Designing a nanobody against a saposin-like protein

The target is the saposin-like type B domain-containing protein from Hexamita inflata.

Target sequence: MFQLIYVMLSNEIFKIDLKCDVCVIVIDSVYAYVEDQDNEQAVTEYLGKVCEYIPQDLFNWCEQMIQTYYQVLIQEIVEGHPPYEICQSLTLC

Starting nanobody, numbered sequentially along the chain: QVQLQESGGGLVQAGGSLRLSCAASGGKISKYLMGWFRQAPGKEREFVAASYAYSGLTYYADSVRGRFTISRDNAKNTVYLEMNSLKPEDTAVYYCAAGDPVAIFGRYLEDYLFWGQGTQVTVSS

Predicted structure:
Amino acid sequence: MFQLIYVMLSNEIFKIDLKCDVCVIVIDSVYAYVEDQDNEQAVTEYLGKVCEYIPQDLFNWCEQMIQTYYQVLIQEIVEGHPPYEICQSLTLC
Amino acid sequence: QVQLQESGGGLVQAGGSLRLSCAASGGKISKYLMGWFRQAPGKEREFVAASYAYSGLTYYADSVRGRFTISRDNAKNTVYLEMNSLKPEDTAVYYCAAGDPVAIFGRYLEDYLFWGQGTQVTVSS
């Protein structure tokens, strides 16, 4: 069964490891780039643009992840939770 | 502009241990993907280890997994590579690098923007 259609009809190799790693790296980058992570507006603005920095063949997955989990991501990041724990709670890891 | 300075290289016998340090200035390592690469004579620069700033996510080349540990001390703005059970094959110039935190896996040279000048590690048999 082909499971990686979201990434340009990619092979199965991307479906588990890449989902978790993309999630973790995105949240890691928020903590790296946003000076004040308690600032919900700054976090929100960055999450709206972060997928532009992800490799092109993963862009659609990144956008879908952000749109699907938008409110939870903002809440968890503002509360300062570790990236891996956030991604586990979303069942992406 | 982040500047990186490696230290701690030297001559060590096989089976020994060595800890490399990478001191950063001009920027905070807490904002960067940090990595170690190495280059043996006549070979291309190869990935050794990477550490993401906040997640605790680390990656290791298969040849060093279980023997090397990458770590950070944000207060000292310094990244470390602890190398144990060293082999003659580990002989190389070791480079510290800082890269874009959104780089996938942090394993490619293109993921890194700033580089140190390298420190020589020589493992005798």
């Amino acid at each position: 069964m082909f499971q990686l259609i979201y990434v340009m009809l990619s092979n199965e190799i991307f479906k588990i490891d890449l989902k978790c790693d993309v999630c973790v790296i995105v949240i890691d980058s928020v903590y790296a780039y946003v000076e004040d992570q308690d600032n919900e507006q700054a976090v929100t603005e960055y999450l709206g643009k972060v997928c532009e920095y992800i490799p092109q063949d993963l862009f659609n997955w990144c956008e879908q992840m952000i749109q699907t989990y938008y409110q939870v991501l903002i809440q968890e990041i503002v509360e300062g939770h570790p990236p891996y724990e956030i991604c586990q709670s979303l069942t992406l890891c | 502009q982040v500047q990186l300075q490696e230290s701690g290289g030297g001559l060590v016998q096989a089976g020994g241990s060595l800890r490399l340090s990478c001191a950063a200035s001009g920027g905070k390592i807490s904002k960067y993907l940090m990595g170690w690469f190495r280059q043996a004579p006549g070979k291309e620069r190869e990935f050794v280890a990477a550490s993401y700033a906040y997640s605790g996510l680390t990656y290791y080349a298969d040849s060093v997994r279980g023997r090397f540990t990458i770590s950070r001390d944000n207060a000292k703005n310094t990244v470390y590579l602890e190398m144990n059970s060293l082999k003659p094959e580990d002989t190389a110039v070791y480079y510290c690098a800082a890269g874009d935190p959104v780089a996938i896996f942090g394993r490619y040279l293109e993921d890194y923007l700033f580089w140190g000048q390298g420190t020589q590690v020589t493992v005798s048999s």

Every structure and every effect described here comes from computer prediction, not from measurement.

The first variant combines Y52V in the nanobody's CDR2 with P101L in CDR3, and is a poorer predicted binder than the start. Neither design can be placed reliably on the target, so contacts cannot explain the difference. The start remains the running best.

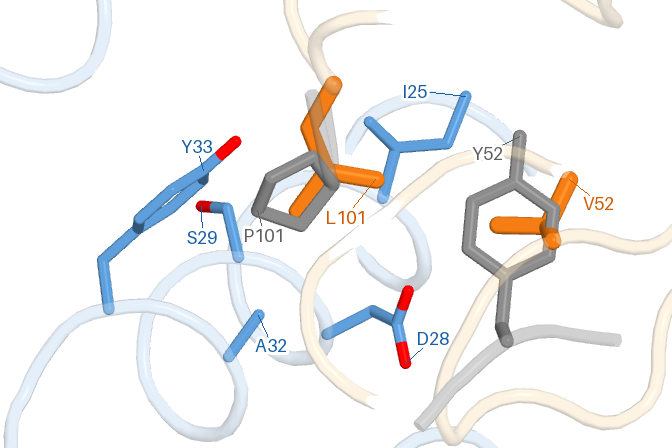
P101L and Y52V near target I25, D28, S29, A32 and Y33, with old side chains gray, new ones orange and target residues blue. Dashes in these pictures mark polar contacts in a single prediction; the text counts only contacts that most of the models share.

Two CDR3 changes, G99A and R107L, give a better predicted binder. The nanobody now adopts a defined position, with L107 against target F14, while A99 makes no consistent contact. Leucine plausibly suits that aromatic surface better than charged arginine, although the two changes cannot be credited separately. Both enter the running best.

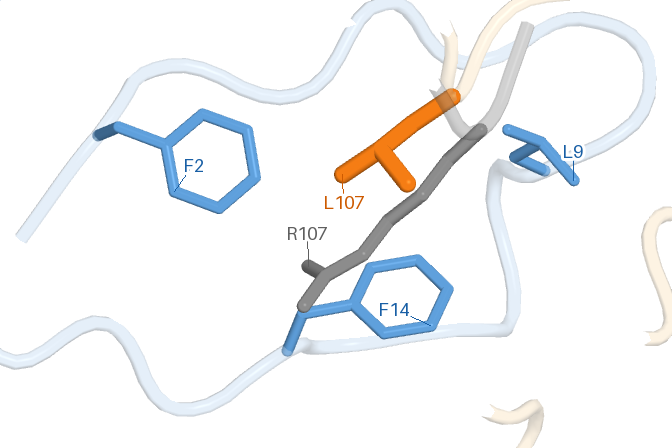
R107L beside target F2, L9 and F14, with the old binder overlaid on the new pose.

With F105W and L107F in CDR3, predicted binding is about the same. Tryptophan at 105 keeps the phenylalanine's contacts with target I25, I54, P55 and L58 and adds V22, while residue 107 trades target F14 for L9. These nonpolar surfaces seem to accept the larger side chains without rewarding them. Neither change is kept.

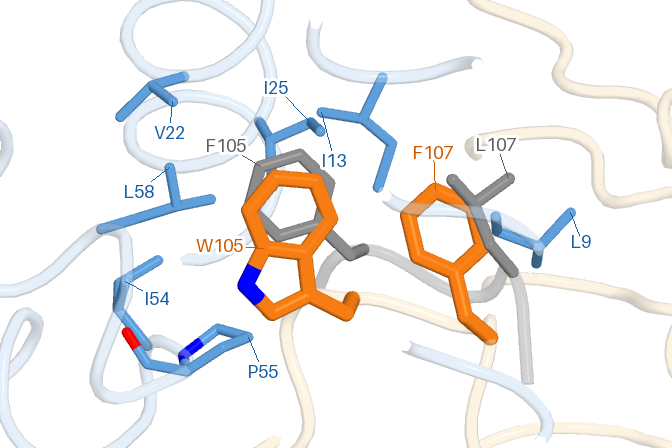
F105W and L107F among target L9, V22, I25, I54, P55 and L58.

A103V and L109P, also in CDR3, leave predicted binding essentially unchanged. Alanine at 103 has no regular partner and valine only grazes target S29, while residue 109 makes no lasting contact in either form. Both appear peripheral, and the running best stands.

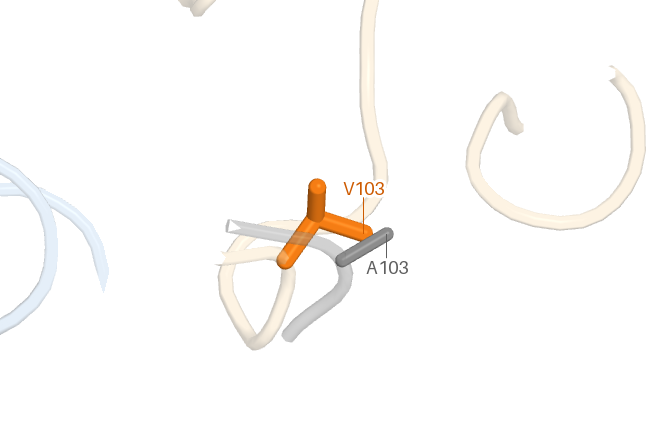
A103V, with no target residue near enough to draw.

Pairing Y59R in CDR2 with L109R in CDR3 yields a poorer predicted binder, which has no reliable placement. In the running best, Y59 hydrogen bonds to target D21 and lies against target I25, whereas L109 has no regular contact. Losing the tyrosine is thus the likelier cause, though the pair does not prove it. Both changes are dropped.

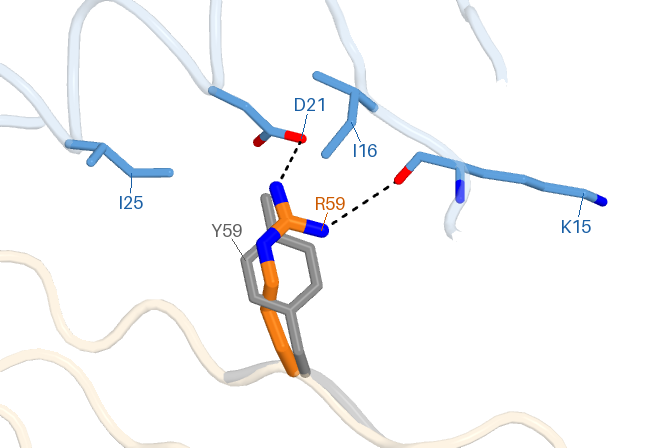
Y59R near target K15, I16, D21 and I25.

The variant carrying Y54H in CDR2 and P101A in CDR3 is a better predicted binder. Histidine keeps the backbone hydrogen bond to target D28 and the packing against target D28 and Y31, but gives up the tyrosine's contact with A32 and its hydrogen bond to the Y31 backbone. Meanwhile alanine at 101 reaches target A32, where proline had no steady partner. Removing proline may let the loop settle closer, but either change could be responsible. Both are carried forward.

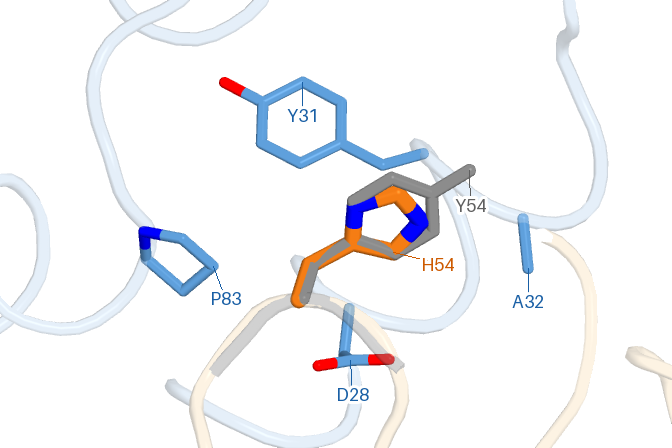
Y54H beside target D28, Y31, A32 and P83.

Y52A in CDR2 and L107N in CDR3 together make a far poorer predicted binder, whose position on the target is uncertain. Y52 rests on target I25 and D28 in the running best, and L107 covers target L9 and F14 while its backbone hydrogen bonds to S10. A small alanine and a polar asparagine probably sacrifice packing at both sites. The variant is discarded.

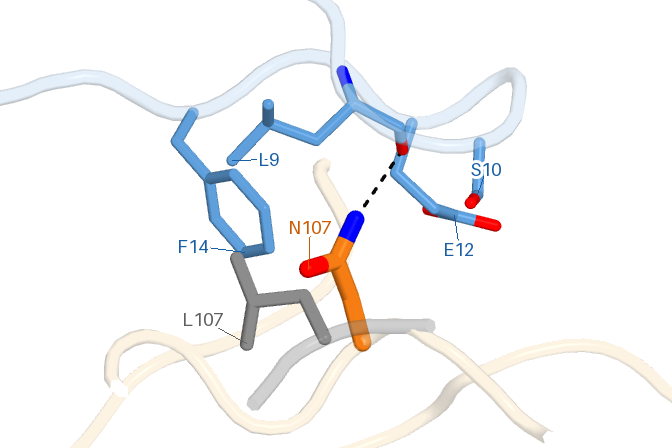
L107N near target L9, S10, E12 and F14.

A53G in CDR2 with F105L in CDR3 also produces a much poorer predicted binder, again without a dependable placement. A53 bonds to target D28 through its backbone, which glycine could also do, though its flexibility might loosen the loop. F105 spans target L9, I16, I25, P55 and L58, a patch that leucine may be too small to cover. The effects cannot be separated, and neither change stays.

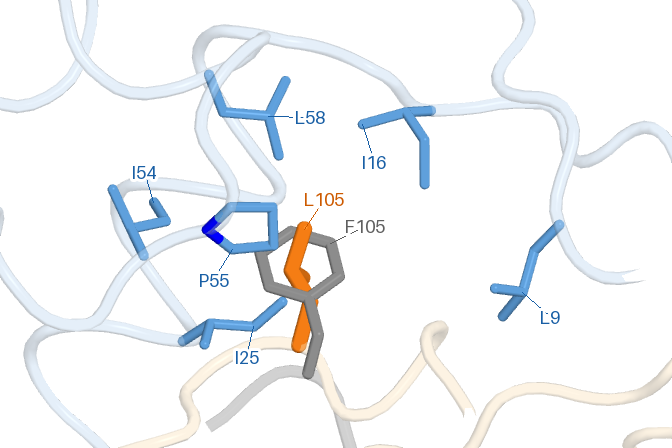
F105L among target L9, I16, I25, I54, P55 and L58.

Next, V102I and I104L in CDR3 give a far better predicted binder. Valine at 102 touches target Y33 and Y53, whereas isoleucine, just one carbon larger, also reaches I25, V26, S29, V50 and I54. Residue 104 keeps target I25 and I54 and exchanges S29 and Y53 for P55. Together they seem to fit the largely nonpolar surface of the target's helices more closely.

Elsewhere, binder S55 gains packing against target D28, and binder D62 and A101 gain backbone hydrogen bonds to target E12 and Y33, respectively. Binder F105 leaves target P55 and L58, and L107 leaves target L9. Even conservative changes can rearrange a modelled interface, and this pair joins the running best.

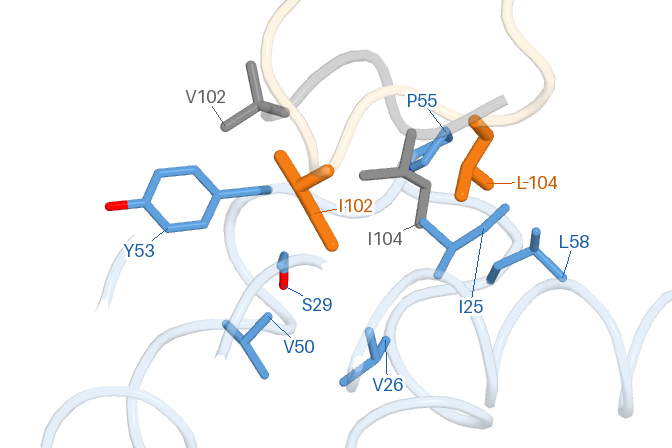
V102I and I104L among target I25, V26, S29, V50, Y53, P55 and L58, with the old binder overlaid on the new pose.

On its own, A103T in CDR3 makes a better predicted binder. Alanine and threonine both merely brush target I25, so the contacts do not explain the gain. The threonine is kept.

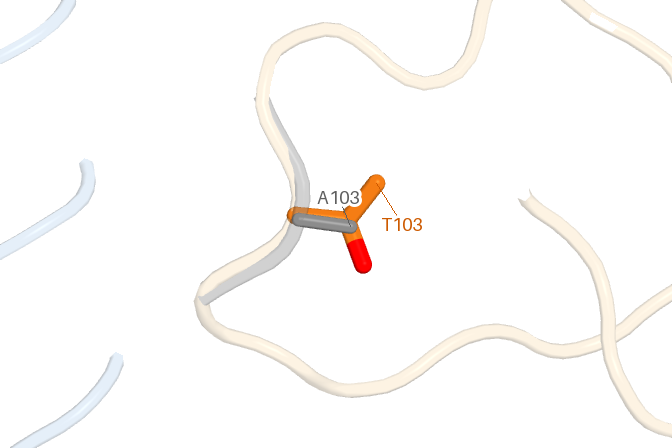
A103T, with no target residue within drawing distance.

A far poorer predicted binder results from L57R in CDR2 and L104A in CDR3. L57 lies against target D21, V24, I25 and Y84; arginine forms a salt bridge with D21 but retains packing only with V24. Alanine at 104 loses the leucine's contacts with target V22, I25, I54 and P55. The nanobody shifts, bringing its F37 and F47 onto target I13 but breaking the bond from its D62 to target E12. The new contacts apparently cannot repay the lost packing, and the running best is retained.

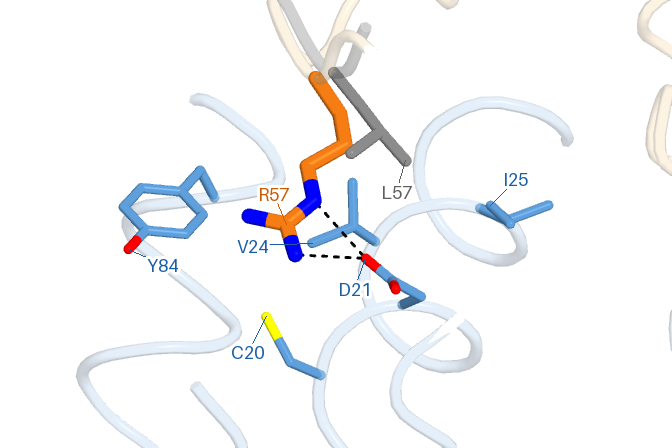
L57R beside target C20, D21, V24, I25 and Y84.

The single CDR2 change Y52E gives a much poorer predicted binder. Glutamate still touches target I25, as tyrosine does, but puts a negative charge close to target D28. Binder S55 also loses its hydrogen bond and packing with D28. Repulsion is a reasonable inference, perhaps compounded by loss of the ring. The tyrosine stays.

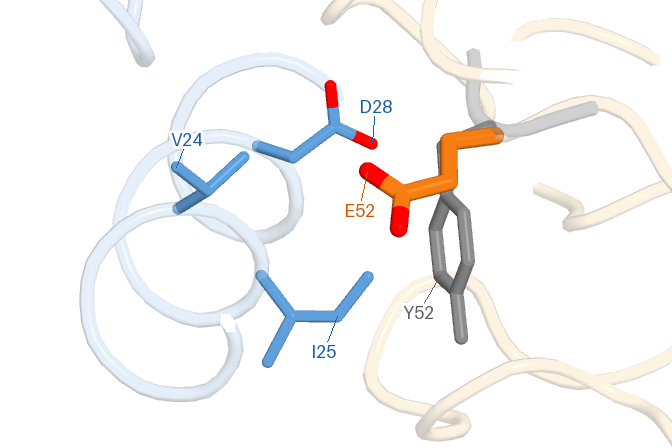
Y52E near target V24, I25 and D28.

Y52F and Y59F, each removing a hydroxyl from CDR2, make a far poorer predicted binder. F52 keeps target I25 and adds D28, while F59 lies against target I16 and I25 but cannot form the tyrosine's hydrogen bond to D21. Binder L57 also loses target D21 and Y84, and D62 loses its bond to target E12. The missing hydroxyl at 59 is a plausible cause, although position 52 may contribute. Neither change is adopted.

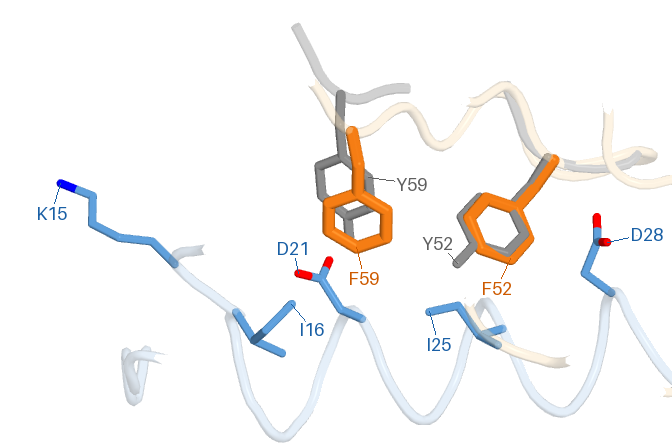
Y59F and Y52F beside target K15, I16, D21, I25 and D28.

Combining S30T in CDR1 with Y59L in CDR2 likewise gives a much poorer predicted binder. Residue 30 only skims target A32 in either form. Leucine at 59 loses the hydrogen bond to target D21 and finds no stable replacement, and the same L57 and D62 contacts disappear as in the previous variant. This strengthens the inference that Y59 helps hold the region in place. The running best is unchanged.

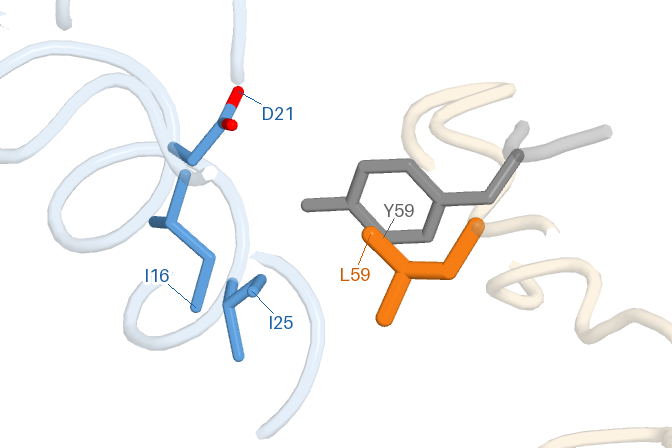
Y59L near target I16, D21 and I25.

With Y52R in CDR2 and F105W in CDR3, the nanobody is a far poorer predicted binder. Arginine keeps target I25 and adds a salt bridge to D28. Tryptophan keeps target I16 but trades V22 and I25 for L18 and a hydrogen bond to D21. Meanwhile binder S55 loses packing with target D28, and L57 with target D21 and I25. Since F105W was tolerated earlier, suspicion falls on the arginine, but that was in a different background and alongside another change. Both changes are rejected.

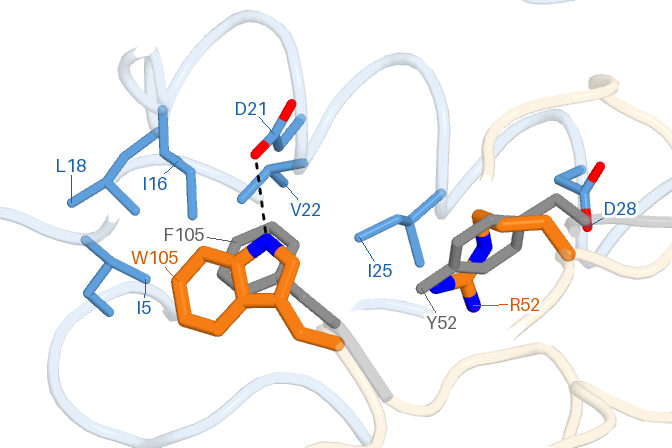
F105W and Y52R among target I16, L18, D21, V22, I25 and D28.

D100K in CDR3 makes no clear difference to predicted binding. Both aspartate and lysine have only glancing contact with target Y33, which may be why reversing the charge matters so little. The change is not kept.

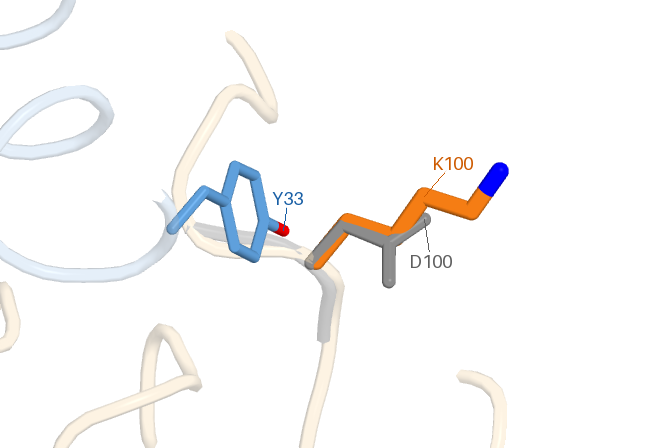
D100K beside target Y33.

The best design overall carries Y54H, G99A, P101A, V102I, A103T, I104L and R107L. It is a far better predicted binder than the start, and its interface is modelled with confidence.

Final sequence: QVQLQESGGGLVQAGGSLRLSCAASGGKISKYLMGWFRQAPGKEREFVAASYAHSGLTYYADSVRGRFTISRDNAKNTVYLEMNSLKPEDTAVYYCAAADAITLFGLYLEDYLFWGQGTQVTVSS

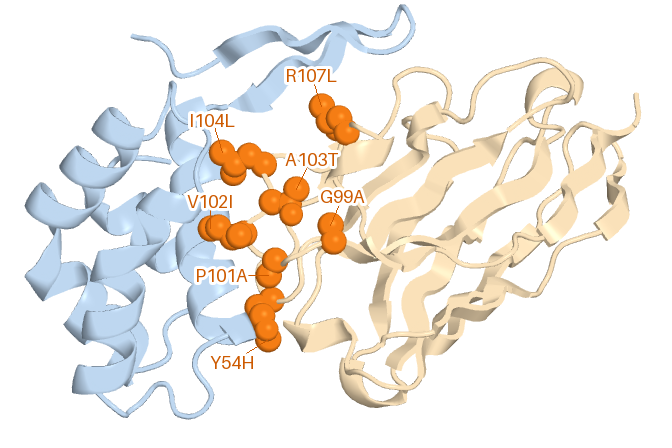
The whole final complex, with the target pale blue, the binder pale orange and side chains that differ from the start as orange spheres.

The predictions favor a hydrophobic CDR3 against this target. Binder I102 and L104 supply branched side chains to the surface around target I25 and I54, and a small A101 sits against target S29 and Y33. An aromatic residue at 105 covers target I16, V22 and I25, and a nonpolar one at 107 meets target V7 and F14. Threonine is preferred to alanine at 103, for no evident structural reason.

In CDR2, they favor neutral hydrogen bonding to the target's acidic residues, supported by packing. Binder Y59 bonds to target D21, and the backbone of A53, H54 and S55, along with the S55 hydroxyl, engages target D28. Binder Y52 and L57 both rest on target I25.

The clearest thing to avoid is a negative charge at binder position 52. Paired changes also argue against replacing Y52 or Y59, shrinking 104 or 105, or making 107 polar. Nor do the predictions reward simply matching the target's aspartates with arginine: every variant with arginine at 52, 57 or 59 is a poorer predicted binder, even when a salt bridge forms.